Designing a minibinder against a RelE/ParE family toxin

The target, a type II toxin-antitoxin system RelE/ParE family toxin from Microbacterium: MTKKWVRTRTTAETELQSAIAYYLDEGAADAALGLVDEFEAALDAIGSHPTIGSPRLEIELGIPGVRVFALRTYPYVIIYFDTPEFVDVRHVLHSSRDIPNRLAD

The starting binder, 67 residues long: SRAAIRFALELHRRLRRRGRARSGGKPSPPMRLVIGILKEATGNAAEVDAVADNPDELERYMERLLQ

The site is a largely helical face of the target, with hydrophobic residues such as Ile20, Leu24, Leu33 and Val36 alongside polar Gln17 and acidic Glu13, Asp37 and Glu40. The binder meets it with its first two helices and the loop between them. All structures and binding changes here are computational predictions, not measurements. Each variant is built on, and compared with, the best design so far, called the incumbent.

1. Binder Ala4, in helix 1, grazes target Leu24, and binder Leu33, in helix 2, packs against target Gln17. How does Ala4Ser/Leu33Met affect binding strength? Result: Predicted binding strength falls sharply. Ser4 still grazes Leu24, while Met33 reaches target Leu16, Gln17, Ile20 and Val36. The wider contact does not explain the loss, and neither substitution can be blamed alone.

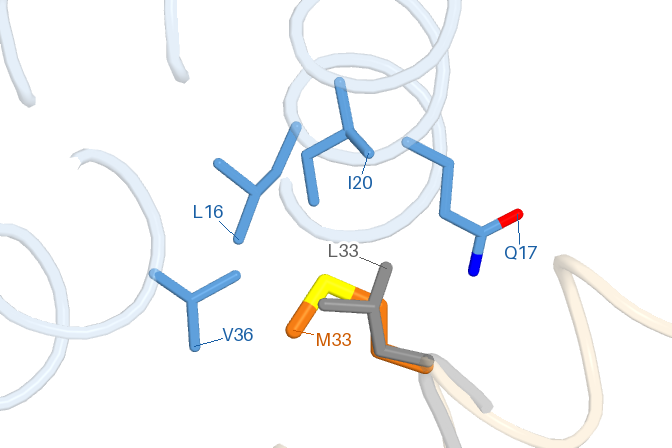
Leu33Met beside target Leu16, Gln17, Ile20 and Val36, with the old side chain gray, the new one orange and target residues blue, as in all close-ups. Here and below, any dashes link polar atoms that lie close in one sampled model; a bond that most other predictions lack is treated as absent in the text.

2. Binder Lys26, in the loop, has no lasting target contact, and binder Ile37, in helix 2, rests against target Gln17. Can Lys26Gln/Ile37Val be ordered without fear of losing binding? Result: By prediction, yes, binding should improve, and this variant becomes the incumbent. Gln26 stays clear of the target and the smaller Val37 still meets Gln17, so the contacts leave the gain unexplained.

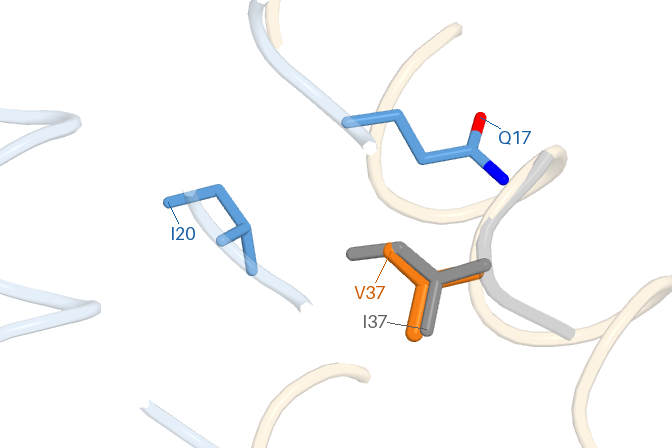
Ile37Val with target Gln17 and Ile20.

3. In helix 1, binder Phe7 lies against target Ile20, Leu24, Ala32, Leu33 and Val36, and binder Glu10 against target Leu33. Would Phe7His/Glu10Gly be a gain or a loss for binding? Result: A large predicted loss. No reliable bound arrangement emerges. Histidine is probably too polar for this hydrophobic patch, and glycine may also destabilize the helix.

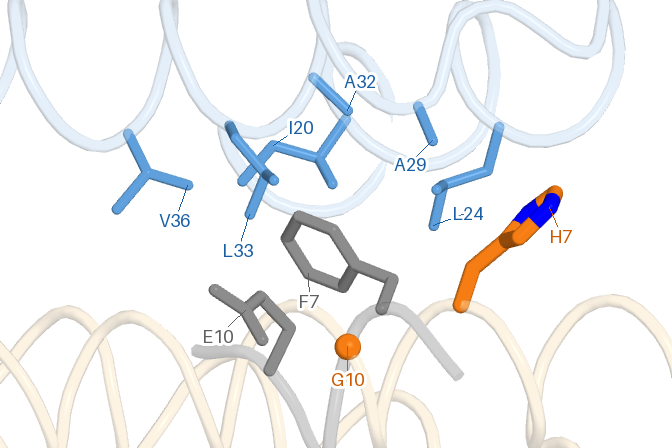
Phe7His/Glu10Gly with target Ile20, Leu24, Ala29, Ala32, Leu33 and Val36.

4. In helix 2, binder Gly36 makes a backbone hydrogen bond to target Gln17, while binder Lys39 has no regular partner on the target. Does Gly36Arg/Lys39Ala weaken the interaction? Result: No, the modelled interaction tightens, and both substitutions are carried forward. Arg36 keeps the backbone bond and adds packing and a salt bridge with target Glu13, while Ala39 makes no steady contact. Binder Leu33 loses target Ile20, and binder Val37 loses Gln17. The new charge pair plausibly outweighs these losses, though Arg36 is not tested alone.

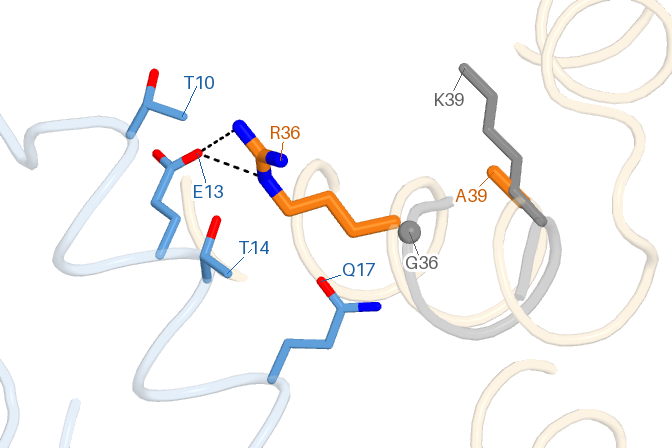
Gly36Arg/Lys39Ala with target Thr10, Glu13, Thr14 and Gln17.

5. Binder Phe7 covers the hydrophobic patch around target Ile20 and Leu24, and binder Leu33 touches target Gln17 and Val36. Would the Phe7Trp/Leu33Thr variant lose its grip? Result: Yes, its grip is expected to loosen greatly. The binder cannot be placed with confidence. Tryptophan may be too bulky for the patch, and threonine offers less hydrophobic surface than leucine and suits helices less well.

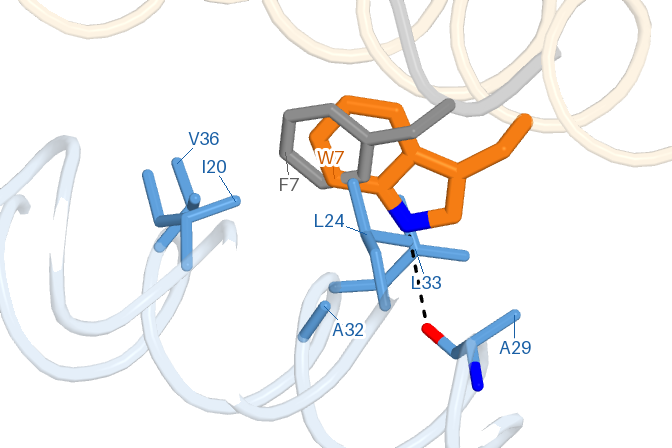
Phe7Trp with target Ile20, Leu24, Ala29, Ala32, Leu33 and Val36.

6. Binder Arg14, in helix 1, leans on target Leu33, and binder Arg32, in helix 2, forms a salt bridge with target Glu13. Is Arg14Gln/Arg32Gln a help, a hindrance or neither? Result: A major hindrance to predicted binding. The binder shifts, with Gln14 meeting target Ala29 and Gln32 losing steady contact. Binder Phe7 leaves target Ala32, Leu33 and Val36 for target Gln17 and Ala21. Removing two positive charges opposite an acidic surface may let the binder slide.

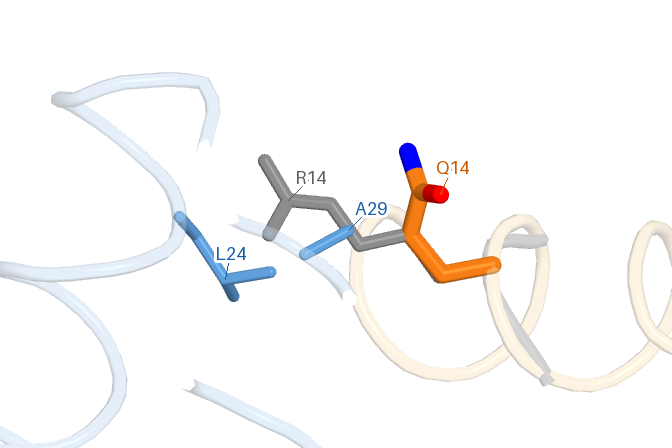
Arg14Gln with target Leu24 and Ala29, the old binder superimposed on the new pose.

7. Binder Ala21, in the loop, makes no persistent contact with the target. What is the impact of Ala21Val on binding strength? Result: Computed binding strength is about the same, and the incumbent stays. Val21 is also out of reach of the target, which probably explains why its extra bulk matters little.

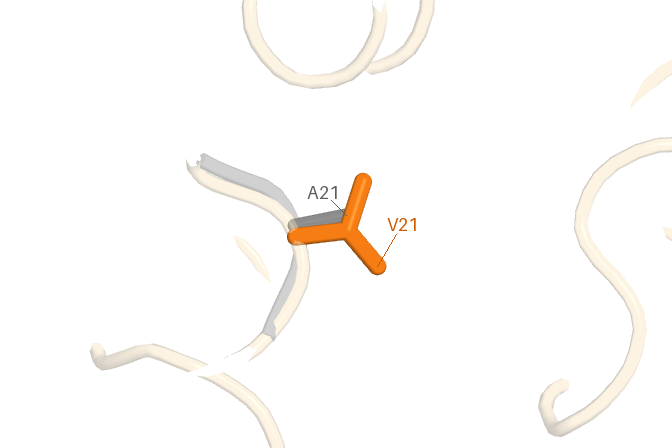
Ala21Val, with no target residue near enough to draw.

8. Binder Glu10 packs against target Leu33, and binder Glu40, in helix 2, hydrogen-bonds to target Gln17. Is Glu10Gly/Glu40Asp safe to order without losing binding? Result: No, predicted binding drops steeply. Gly10 only brushes Leu33, and the shorter Asp40 no longer holds Gln17. Among other changes, binder Leu11 loses target Val36, and binder Pro30 loses target Glu40. Both side chains may have needed their length, and glycine may loosen helix 1.

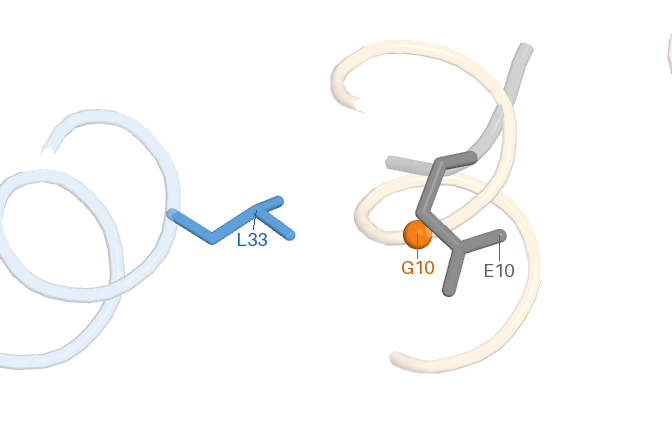
Glu10Gly with target Leu33.

9. Binder Glu10 contacts target Leu33, while the binder's own Leu33 sits against target Gln17 and Val36. Would Glu10Arg/Leu33Lys bring a gain or a loss? Result: A heavy loss of predicted binding. No dependable complex is found. Lysine would put a charge on a largely hydrophobic surface, a likely cost, although Arg10 may contribute too.

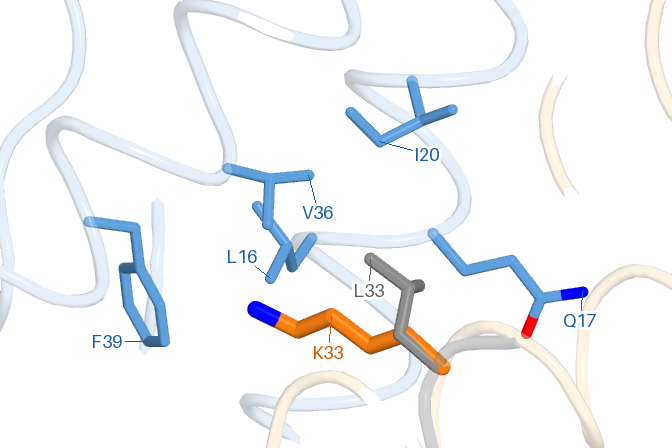
Leu33Lys with target Leu16, Gln17, Ile20, Val36 and Phe39, the variant superimposed on the earlier design's pose.

10. Binder Pro30, near the start of helix 2, packs against target Glu40. Does Pro30Ala weaken the interaction? Result: No, the interaction is predicted to tighten, making this the new incumbent. Ala30 keeps the Glu40 contact, while binder Pro29 gains target Thr8 and binder Leu33 gains target Leu16. Replacing the second of two consecutive prolines may let the helix settle more closely onto the target.

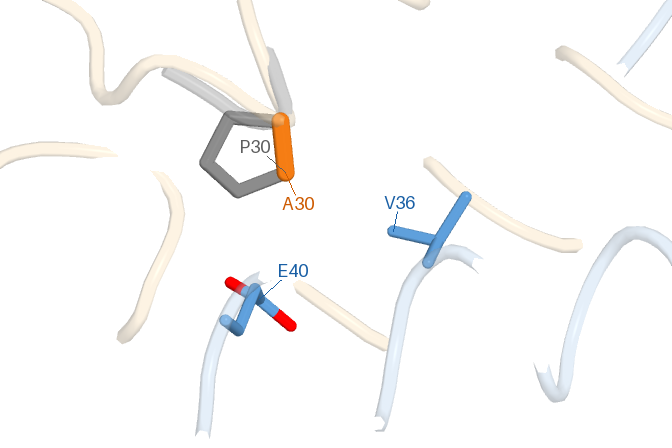
Pro30Ala with target Val36 and Glu40.

11. Binder Leu15, in helix 1, just reaches target Glu40, and binder Pro29, in helix 2, nestles against target Thr8 and Leu43. Would Leu15Ser/Pro29Phe lose grip on the target? Result: Yes, the modelled grip is much looser. Ser15 drops out of contact, and Phe29 lies instead against target Glu13, Leu16, Phe39 and Glu40. Binder Arg20 loses its salt bridge to target Asp44, and binder Leu11 and Ala30 lose their packing. The bulky ring may displace its neighbours, or serine may weaken the binder's own fold.

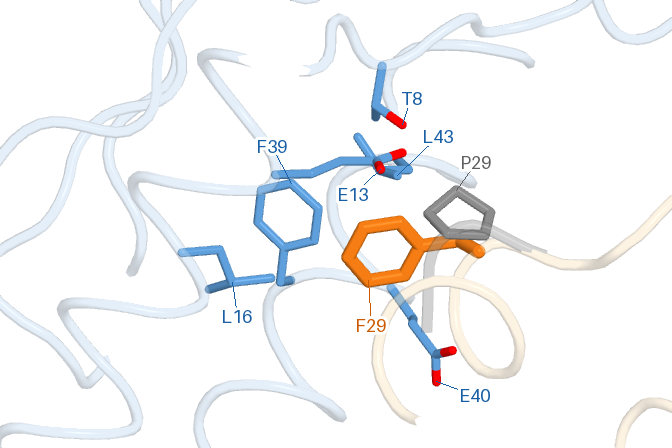
Pro29Phe with target Thr8, Glu13, Leu16, Phe39, Glu40 and Leu43.

12. Binder Ala4 skims target Leu24, while binder Arg32 hydrogen-bonds to target Thr8 and makes both packing and a salt bridge with target Glu13. What is the verdict on Ala4Gly/Arg32His: help, hindrance or neither? Result: A hindrance, with lower predicted binding. Gly4 still skims Leu24. His32 packs against and hydrogen-bonds to Glu13, but the salt bridge and the Thr8 bond are gone. Binder Arg36 gains hydrogen bonds to target Thr14 and Gln17, apparently too little to offset a shorter, mostly neutral histidine or a more flexible helix 1.

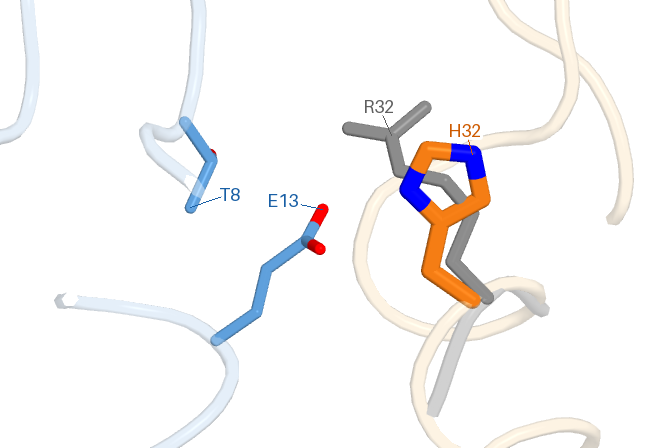
Arg32His with target Thr8 and Glu13.

13. Binder Phe7 rests on target Ile20, Leu24, Ala32 and Leu33. What does Phe7Ala do to binding strength? Result: Predicted binding strength decreases greatly. The binder has no convincing position on the target. This single substitution points to the ring as an anchor, since a methyl group would leave the hydrophobic patch uncovered.

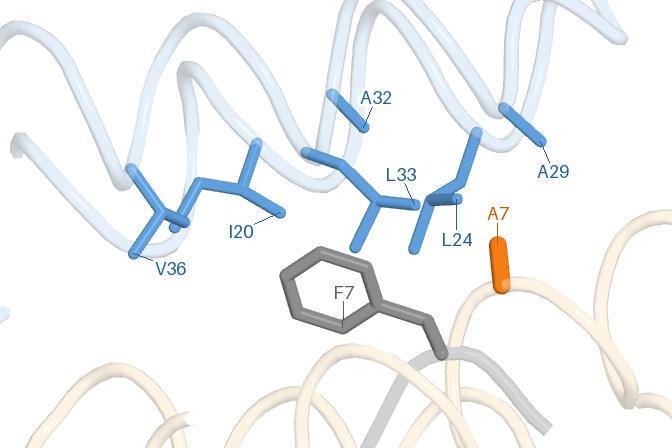
Phe7Ala with target Ile20, Leu24, Ala29, Ala32, Leu33 and Val36.

14. Binder Ala3, early in helix 1, lightly touches target Leu24, part of the patch under binder Phe7. Can Ala3Pro/Phe7Tyr be ordered without risking binding? Result: No, binding is expected to fall a long way. The bound arrangement becomes uncertain. Tyrosine's hydroxyl may fit poorly among nonpolar side chains, and proline could disturb the helix.

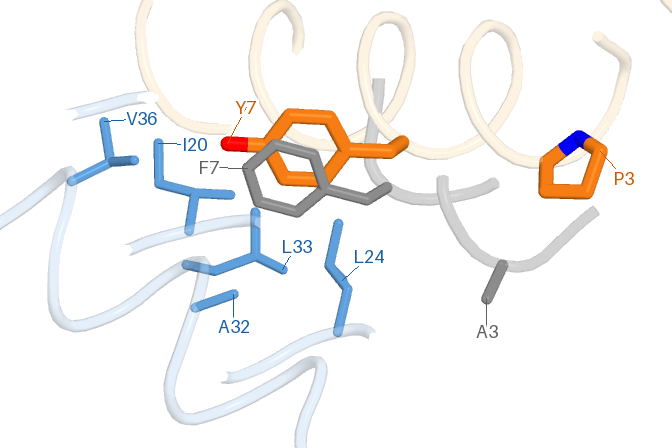
Ala3Pro/Phe7Tyr with target Ile20, Leu24, Ala32, Leu33 and Val36.

15. Binder Arg14 lies along target Leu33. Would Arg14Lys be a gain or a loss? Result: Neither, as predicted binding hardly changes, and the incumbent is kept. Lys14 trades that packing for a salt bridge with target Asp37, suggesting that either long, positive side chain serves here.

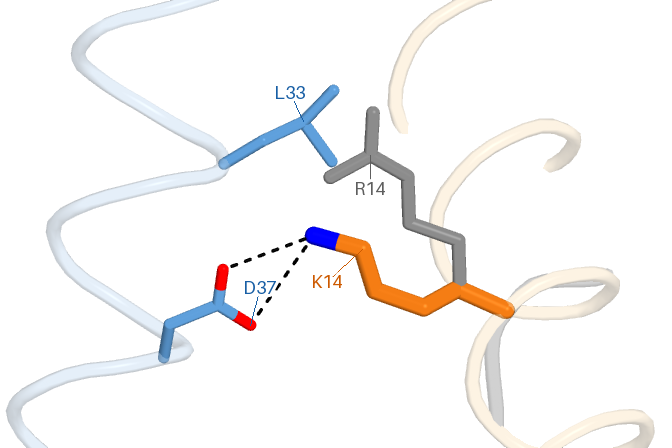
Arg14Lys with target Leu33 and Asp37.

16. Binder Phe7 and Arg14 both contact target Leu33, with Phe7 also covering target Ile20, Leu24 and Ala32. Does Phe7Tyr/Arg14Val weaken the interaction? Result: Yes, the computed interaction is far weaker. No trustworthy placement is found. Valine lacks arginine's reach and charge, but tyrosine is common to this variant and variant 14, which casts suspicion on its hydroxyl without isolating it.

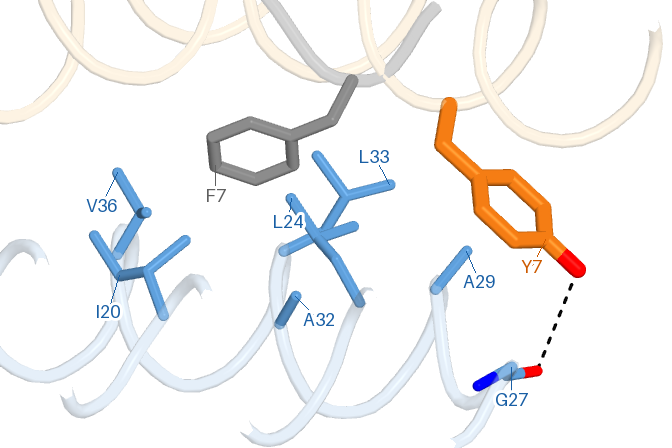
Phe7Tyr with target Ile20, Leu24, Gly27, Ala29, Ala32, Leu33 and Val36.

The best design overall is variant 10, which carries Lys26Gln/Pro30Ala/Gly36Arg/Ile37Val/Lys39Ala. It has a confidently modelled interface and is predicted to bind far better than the starting binder.

Its sequence: SRAAIRFALELHRRLRRRGRARSGGQPSPAMRLVIRVLAEATGNAAEVDAVADNPDELERYMERLLQ

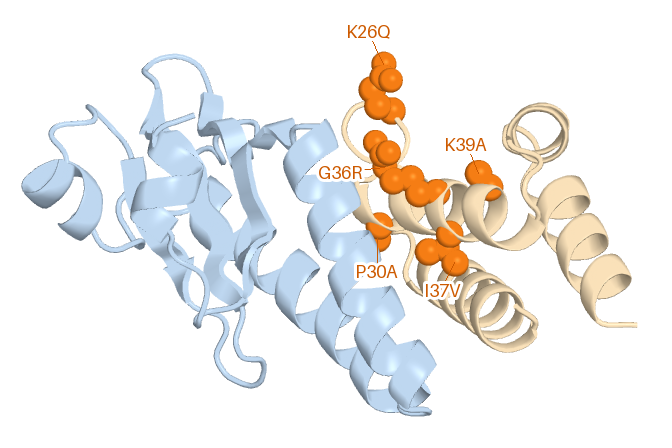
The final complex, with the target pale blue, the binder pale orange and side chains that differ from the start as orange spheres.

Against this target, the predictions favor a hydrophobic centre bordered by positive charges. Binder position 7 wants phenylalanine over target Ile20, Leu24, Ala32 and Leu33, supported by binder Leu11 on target Val36 and binder Glu10 and Arg14 on target Leu33. Lysine also serves at position 14. In helix 2, leucine is favored at binder position 33, against target Leu16, Gln17 and Ile20, with compact Pro29 and Ala30 at the start of the helix.

Around this centre, binder Arg32 and Arg36 pair with target Glu13, binder Arg18 with target Asp37, and binder Arg20 with target Glu40 and Asp44. Binder Glu40 and the backbone of Arg36 hydrogen-bond to target Gln17.

The predictions argue most directly against removing the Phe7 ring. On the weaker evidence of paired substitutions, they also disfavor other aromatics there, replacing binder Leu33 or Glu10, shortening binder Glu40, adding bulk at position 29, and giving up the positive charge at position 14 or 32.